# A nanobody against a Fis-like protein, replacement by replacement

The surface this nanobody covers is made of helices, a short glycine-containing turn and the C-terminal tail of its target, a putative Fis-like DNA-binding protein from Xanthomonadales. It mixes leucines, charged side chains and exposed backbone. All structures and binding effects here are computed from modelled interfaces, not measured.

Target sequence: MSAASAKPSTATSDCGDNALAQCVTQLVRRYLRDLDGNAADAELHDLVMRSAEAPLLREVLAWHGGNQSRAAATLGINRATLRKKLGQHGLD

Starting nanobody: DVQLVESGGGLVQAGGSLRLSCAASGFTFSFHWMYWGRQAPGKGREWVSFISGKGGATAYASSVKGRFTISRDNAKNTLYLQMNNLKPEDTALYYCAKDDDDSEDGSLSWGQGTQVTVSS

This is the structural model for those sequences.
Amino acid sequence: MSAASAKPSTATSDCGDNALAQCVTQLVRRYLRDLDGNAADAELHDLVMRSAEAPLLREVLAWHGGNQSRAAATLGINRATLRKKLGQHGLD
Amino acid sequence: DVQLVESGGGLVQAGGSLRLSCAASGFTFSFHWMYWGRQAPGKGREWVSFISGKGGATAYASSVKGRFTISRDNAKNTLYLQMNNLKPEDTALYYCAKDDDDSEDGSLSWGQGTQVTVSS
Repeated sequence: MSAASAKPSTATSDCGDNALAQCVTQLVRRYLRDLDGNAADAELHDLVMRSAEAPLLREVLAWHGGNQSRAAATLGINRATLRKKLGQHGLD
Repeated sequence: DVQLVESGGGLVQAGGSLRLSCAASGFTFSFHWMYWGRQAPGKGREWVSFISGKGGATAYASSVKGRFTISRDNAKNTLYLQMNNLKPEDTALYYCAKDDDDSEDGSLSWGQGTQVTVSS
């Protein structure tokens, strides 16, 4: 809301239900506007999901002191899935 | 047999620096996440830092963030903790640990520890 000049420095610190959605909405609207009728390169979904997932994994792991079993439980995924995702993001 | 041997502890004045080492053997070092923990007199063991097997992820307890740096050398099977700007509150027995992949609750295998004493 008041973050017009505060580029991503406070986006995650202000996360209530609306803040993450607002960041994604603004980013996607800008991306689509910048296409200006050109064809998308079909990477938007992956770009957005990867950008959100890496910090999610990093922060939950830090919270649990690197305990992958407890981190996986907090994330609601099994430990094997967590390990696969860590590899995908270079966090292994 | 798994062995974790910490070294590099000692007595240092506040504001000083130490570098701890942990020599690892008996397992494939690069496959395992490594950890530093510490235990101050009269207190329980607390987590200090971790580093993932390939070094892609690290994190620190809030009390040491910005002052301590974890690293590993997978070619030498050695884990490190660079400790800068040491405070009397950092006085503790410092342990390295490895994850146990078979553990259902994230249990760790710990070394014997190296003493760090920070005088004011």

Residues are numbered sequentially along each chain, not by an antibody scheme. Each variant is made from the best design so far, called the current lead, and compared with it. The starting nanobody is the first lead.

## CDR2 and the target's terminal aspartate

Does K to N at position 54, in the binder's CDR2 loop, help or hurt binding?

Prediction: It hurts, and the current lead stays. K54 lies against target D92, forming a salt bridge and a hydrogen bond between their backbones. Asparagine is shorter and uncharged, so loss of the charge pairing is a likely cause, but the variant cannot be placed reliably enough to check.

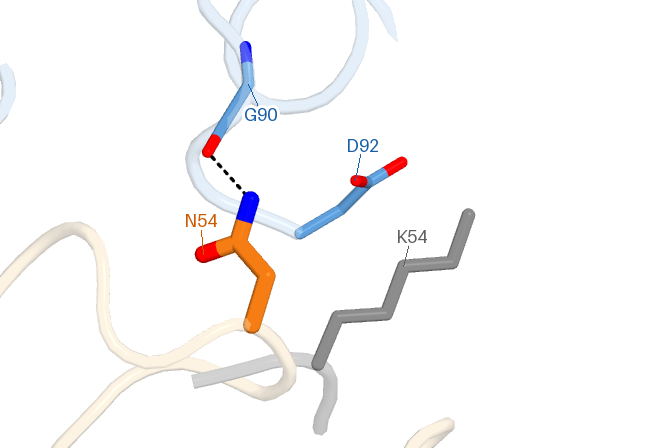
K to N at binder position 54, with the old side chain in gray, the new one in orange, and target G90 and D92 in blue. Dashes in these pictures mark polar contacts in a single prediction; the text counts only contacts that most of the models share.

Will the target be bound less tightly after K to A at position 54?

Prediction: Yes, less tightly, so K54 remains. Again there is no trustworthy model of the complex. Alanine has neither the reach nor the charge to pair with target D92, and a loss with both neutral replacements suggests that the lysine side chain itself matters.

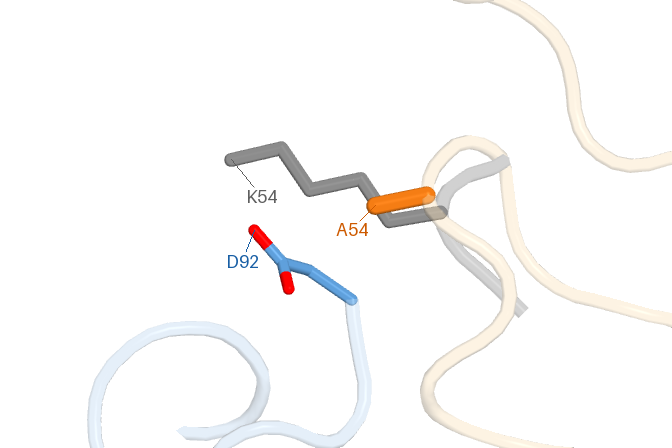
K to A at binder position 54, shown with target D92.

## The leucine patch

Does W to I at position 33, in CDR1, cost us anything in binding?

Prediction: Yes, binding weakens, and W33 is kept. Its broad ring rests against target L61, G66, Q68 and L86. Isoleucine is also hydrophobic, but is probably too small to span that surface. Its own contacts are unknown, because the variant's placement is uncertain.

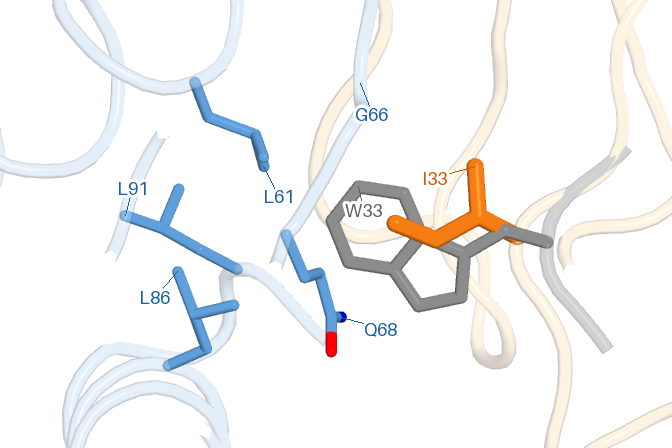
W to I at binder position 33, among target L61, G66, Q68, L86 and L91.

Which way does A to F at position 57, in CDR2, move binding?

Prediction: It helps greatly, and this variant becomes the current lead. A57 reaches only target L91, whereas F57 also meets target R58 and L61. Nearby, contact with target A62 passes from binder A59 to binder F50, and binder W33 loses touch with target G66. The ring plausibly buries surface that a methyl group leaves open, since leucines and the hydrocarbon stem of an arginine both suit an aromatic neighbor.

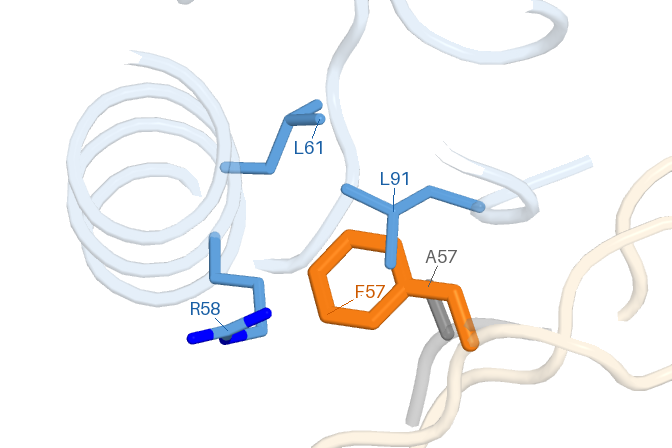
A to F at binder position 57, with target R58, L61 and L91.

## CDR3 and CDR2 across the helices

Will the target be held less tightly after D to Y at position 100, in CDR3?

Prediction: Yes, less tightly, and the replacement is dropped. Aspartate and tyrosine both merely graze target R79, so the contacts do not explain the loss.

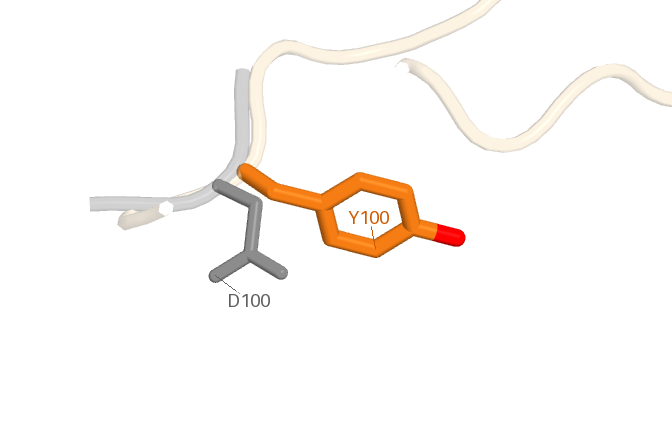
D to Y at binder position 100, with no target residue near enough to draw.

Is there a cost to combining F to A at position 57 with D to I at position 101, in CDR3?

Prediction: Yes, some binding is lost, and neither replacement is kept. A57 retains target L91 but gives up target R58 and L61, while contact with target A62 returns from binder F50 to A59. At binder position 101, a salt bridge to target R79 gives way to a backbone hydrogen bond. The earlier gain from F57 makes its removal the natural suspect, although this variant cannot separate the two effects.

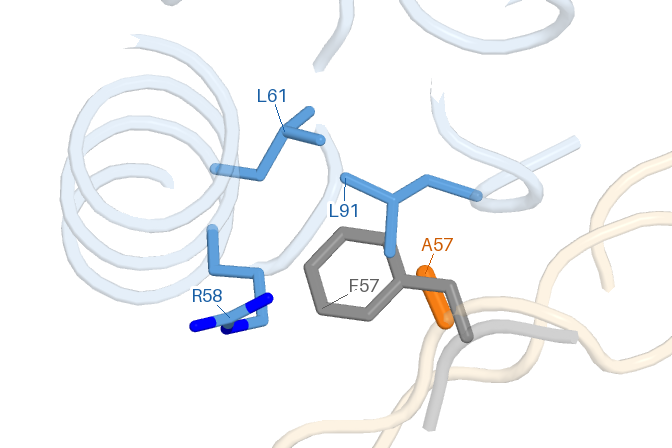
F to A at binder position 57, with target R58, L61 and L91.

## Along the target's tail

With F57 in place, does K to N at position 54 help or hurt?

Prediction: It hurts here too, so K54 stays. This time the new contacts can be read. N54 hydrogen-bonds to the backbone of target G90 and pairs backbone to backbone with target D92, but the lysine's salt bridge and packing are gone. Binder G53 and D100 gain backbone hydrogen bonds to target D92 and R79 respectively, while binder W33 loses its packing against target Q68, and binder S52 against target D92. The added hydrogen bonds apparently do not repay those losses.

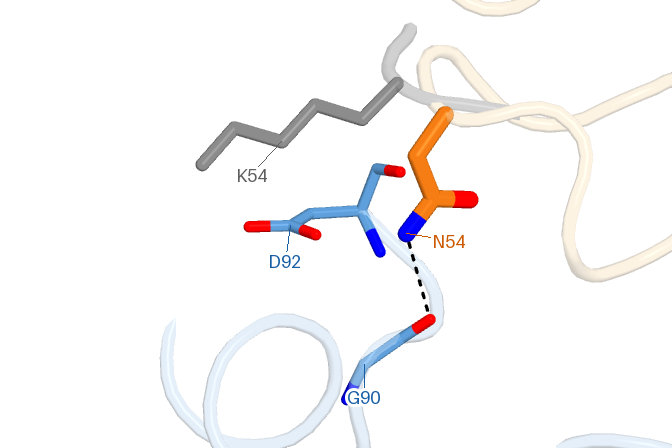
K to N at binder position 54, beside target G90 and D92.

Will binding be weaker after S to R at position 52, in CDR2, together with D to L at position 100?

Prediction: Yes, far weaker, and the current lead stands. Binder S52 sits against target D92 and hydrogen-bonds to its backbone, while binder D100 only brushes target R79. The variant has no dependable bound arrangement. Arginine may be too bulky for the serine's place, even with an acid nearby, but the leucine could share the blame.

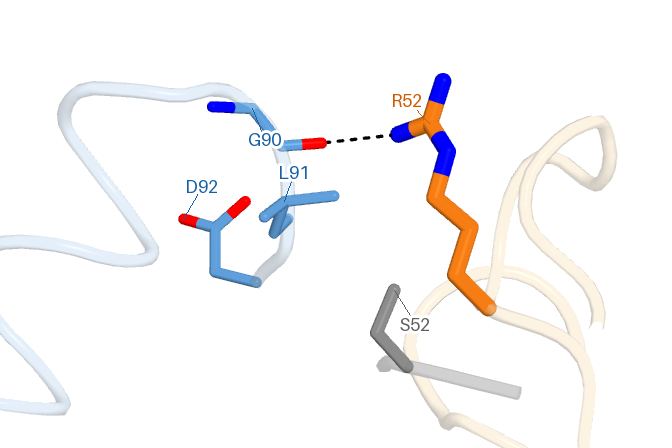
S to R at binder position 52, with target G90, L91 and D92.

Does S to E at position 52, on its own, cost us binding?

Prediction: Yes, a great deal, and it is not carried forward. The model cannot settle on a placement. Glutamate would remove the serine hydroxyl and bring a longer, negatively charged side chain up to target D92, so crowding and repulsion are both plausible.

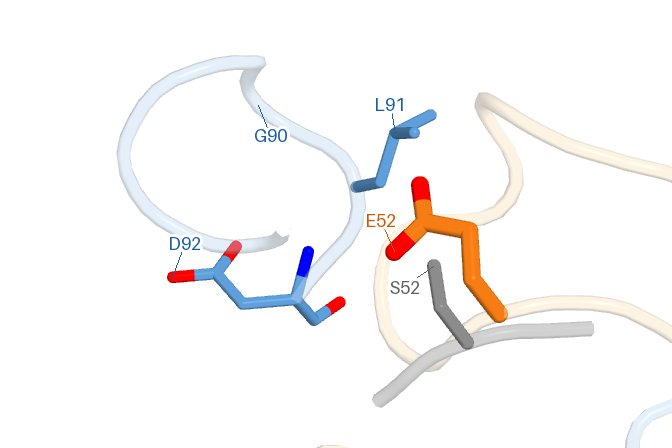
S to E at binder position 52, with target G90, L91 and D92.

Does S to T at position 52 hurt or help?

Prediction: It helps, and T52 joins F57 in the current lead. Threonine keeps the serine's contacts with target D92 and adds a hydrogen bond to the backbone of target L91. Farther off, binder D99 gains a hydrogen bond to target Q68, binder S103 loses its backbone bond to target R79, and binder A59 takes over from F50 against target A62. Threonine's extra methyl group may hold the hydroxyl in a useful orientation while adding little bulk.

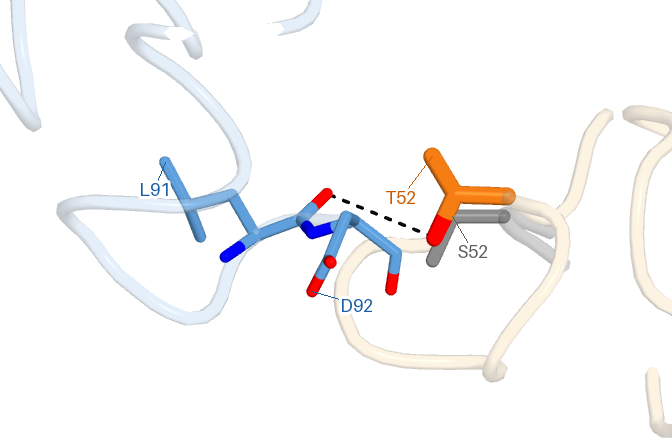
S to T at binder position 52, with target L91 and D92.

## CDR1 and the neighboring CDR2 loop

Will the target be bound less tightly after F to W at position 31, in CDR1?

Prediction: No, about equally tightly, and the current lead is unchanged. Both residues hydrogen-bond to target R83 through their backbone, so the larger ring seems to have nothing to add.

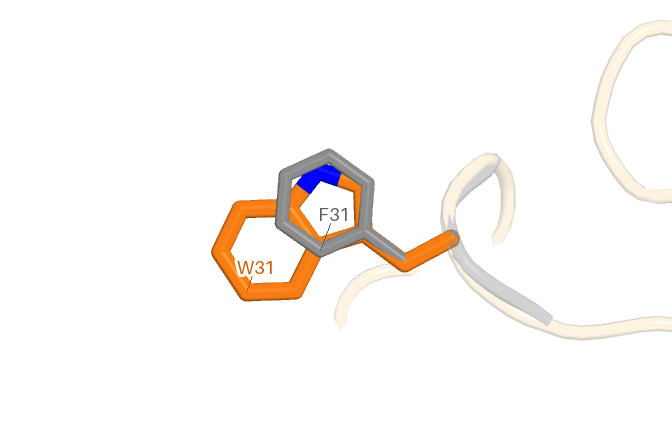
F to W at binder position 31, with no target residue close enough to appear.

Do we give up any binding with T to A at position 52?

Prediction: Yes, binding falls, so T52 is retained. Alanine still touches target D92, but the hydrogen bonds to the backbone of target L91 and D92 disappear, as does the one from binder D99 to target Q68. New contacts elsewhere, including a salt bridge from binder D101 to target R83, do not compensate. Position 52 appears to need the hydroxyl as well as a compact shape.

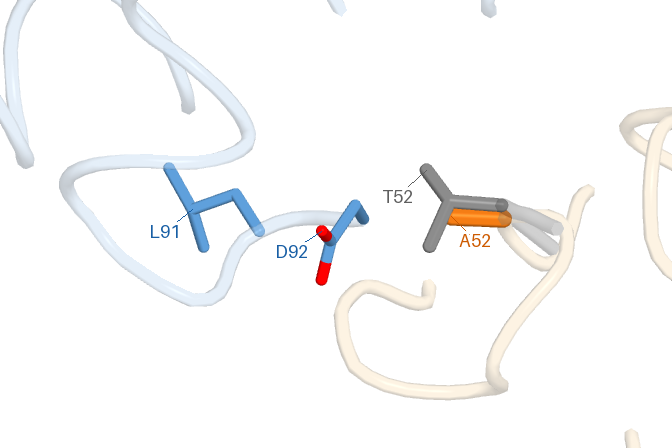
T to A at binder position 52, with target L91 and D92.

## CDR3 and the target's arginines

Taken alone, does D to I at position 101 help or hurt?

Prediction: Neither, and the current lead keeps D101. The salt bridge to target R79 goes, but the backbone hydrogen bond to that arginine survives. This salt bridge seems dispensable, which supports the suspicion that removing binder F57 drives the loss in the earlier paired variant.

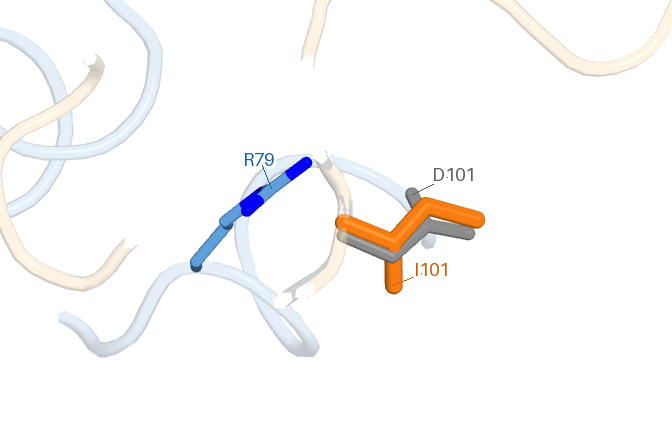
D to I at binder position 101, next to target R79.

Will the grip loosen after D to E at position 101?

Prediction: No, it stays about the same, and so does the current lead. Glutamate preserves the charge and the backbone hydrogen bond, yet loses the salt bridge to target R79. With aspartate, glutamate and isoleucine faring alike, the side chain here probably matters little.

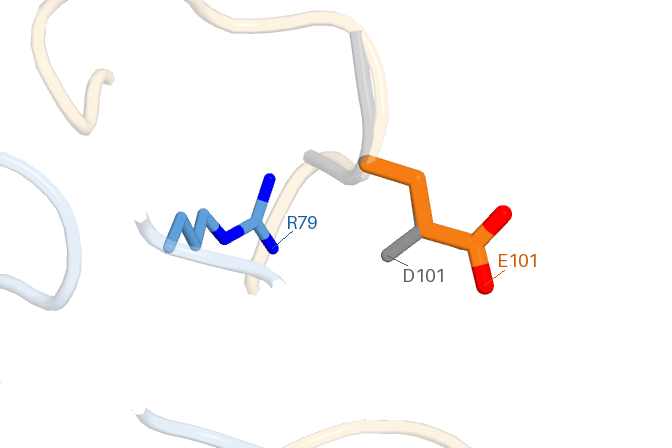
D to E at binder position 101, next to target R79.

Does D to Y at position 99, together with D to Q at position 100, cost anything?

Prediction: Yes, much binding is lost, and both aspartates stay. Binder D99 forms salt bridges with target R79 and R83 and a hydrogen bond with target Q68. Y99 lies against Q68 and R79 and hydrogen-bonds to both, reaching Q68 at its backbone, but it cannot form salt bridges. Binder Q100 makes no lasting contact, and binder T52 loses its hydrogen bonds to the target's tail. Removing negative charge beside the arginines may be responsible, as may the disturbance of CDR2, and neither replacement can be singled out.

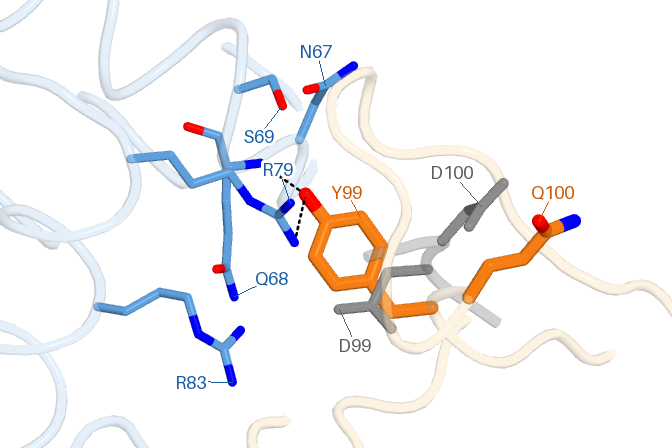
D to Y at binder position 99 and D to Q at position 100, with target N67, Q68, S69, R79 and R83.

## The face formed by CDR1 and CDR2

Does F to D at position 31, combined with G to N at position 53, hurt or help?

Prediction: It helps, and both replacements enter the current lead. D31 keeps the backbone hydrogen bond to target R83, and N53 settles against target D92, which glycine hardly reaches. The closer fit may contribute, and so may an acid near the target's arginine, although D31 shows no salt bridge. The gain belongs to the pair.

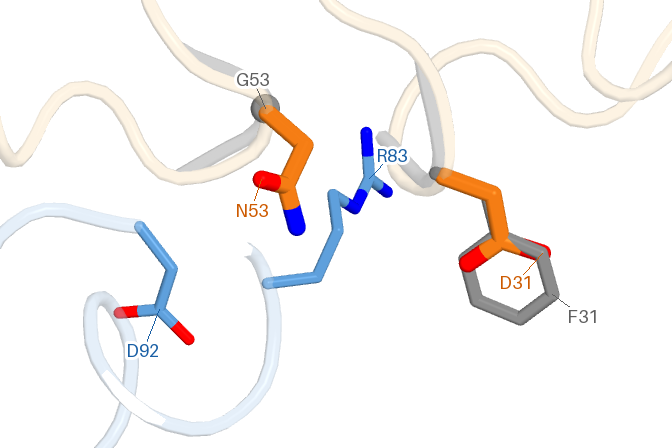
F to D at binder position 31 and G to N at position 53, with target R83 and D92.

Will the target be bound less tightly after W to V at position 33 and F to Q at position 57?

Prediction: Yes, far less tightly, and both rings are kept. In the current lead, W33 covers target L61, G66, Q68 and L86, while F57 covers target R58, L61 and L91. The variant yields no reliable complex. A small valine and a polar glutamine presumably leave the leucines poorly covered, in line with the earlier single replacements at these positions.

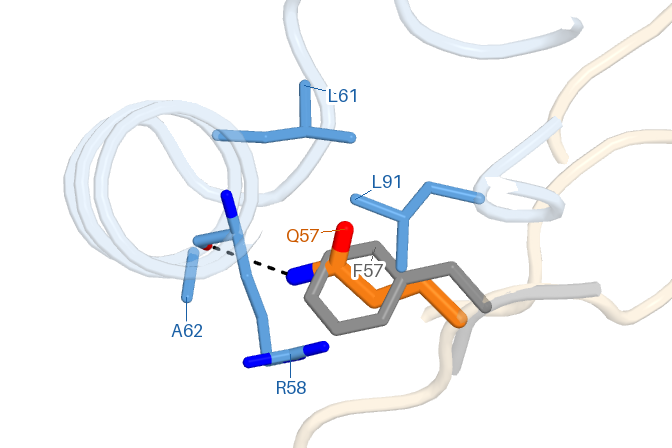
F to Q at binder position 57, with target R58, L61, A62 and L91.

Does N to S at position 53 carry a cost?

Prediction: No cost; binding holds, and without a gain N53 stays. Serine only skims target D92. Binder D31 loses its bond to target R83 and binder D99 its salt bridge to target R79, while binder D101 and S103 pick up contacts with those arginines. These shifts may cancel, or the asparagine's packing may simply be worth little.

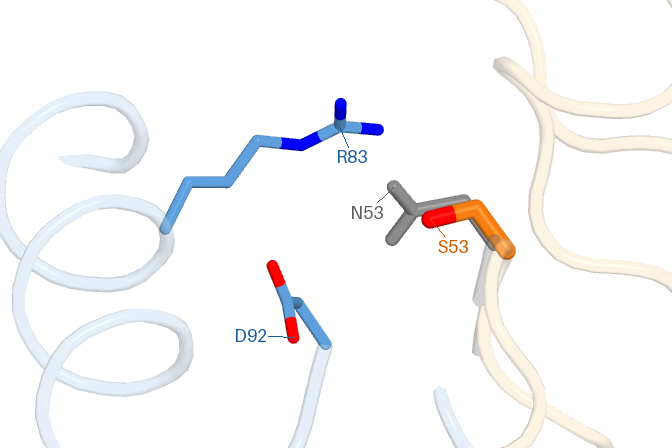
N to S at binder position 53, with target R83 and D92.

Does G to S at position 55, in CDR2, help or hurt?

Prediction: Neither, so G55 remains. Both residues have only marginal contact with target D92. Binder W33 gains a contact with target R83, with no evident benefit.

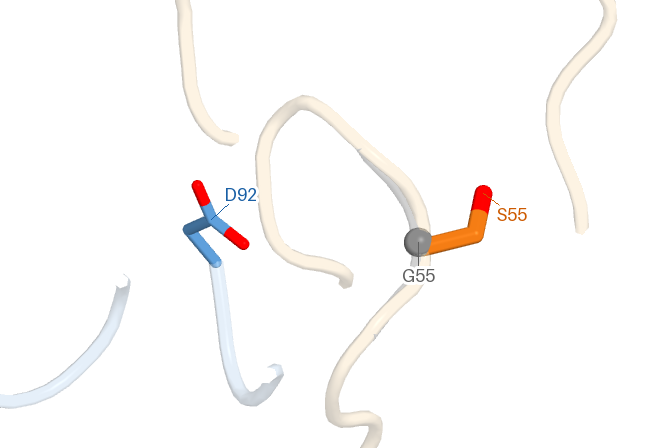
G to S at binder position 55, near target D92.

## The whole interface

The best design of the series carries F to D at position 31, S to T at position 52, G to N at position 53 and A to F at position 57. It is predicted to bind far better than the starting nanobody, with moderate confidence in the modelled interface.

Its sequence: DVQLVESGGGLVQAGGSLRLSCAASGFTFSDHWMYWGRQAPGKGREWVSFITNKGGFTAYASSVKGRFTISRDNAKNTLYLQMNNLKPEDTALYYCAKDDDDSEDGSLSWGQGTQVTVSS

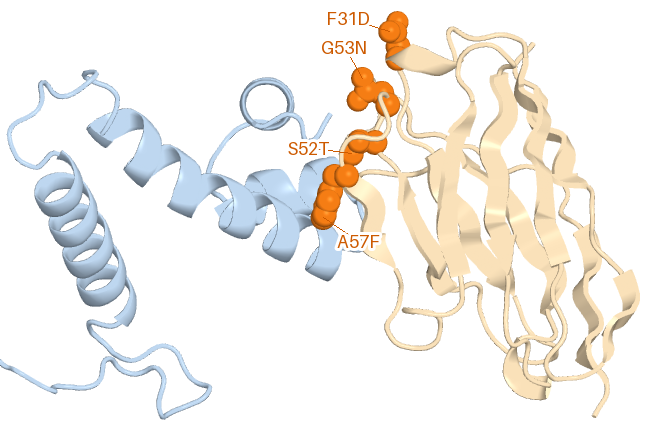
The whole final complex, with the target in pale blue, the binder in pale orange and the side chains that differ from the start as orange spheres.

The predictions favor large aromatic side chains over the target's leucines: binder W33 against L61 and L86, and binder F57 against L61 and L91. Binder Y35, W47 and F50 cover the target's turn at G65 and G66, although no variant tests them.

At the target's tail, they favor a small hydroxyl-bearing residue at binder position 52, with threonine the best of those tried, and a lysine at binder position 54 to pair with target D92. Toward target R79 and R83, they favor keeping binder D99 and D100, though D99 is never replaced alone and the contacts do not explain the preference for D100. Binder D31 and N53 are favored together, with serine doing about as well at 53. Binder positions 55 and 101 tolerate the replacements tried.

The changes to avoid, by these predictions, are smaller or nonaromatic residues at binder positions 33 and 57, a long charged side chain or loss of the hydroxyl at 52, a neutral residue at 54, and removal of the acidic pair at 99 and 100.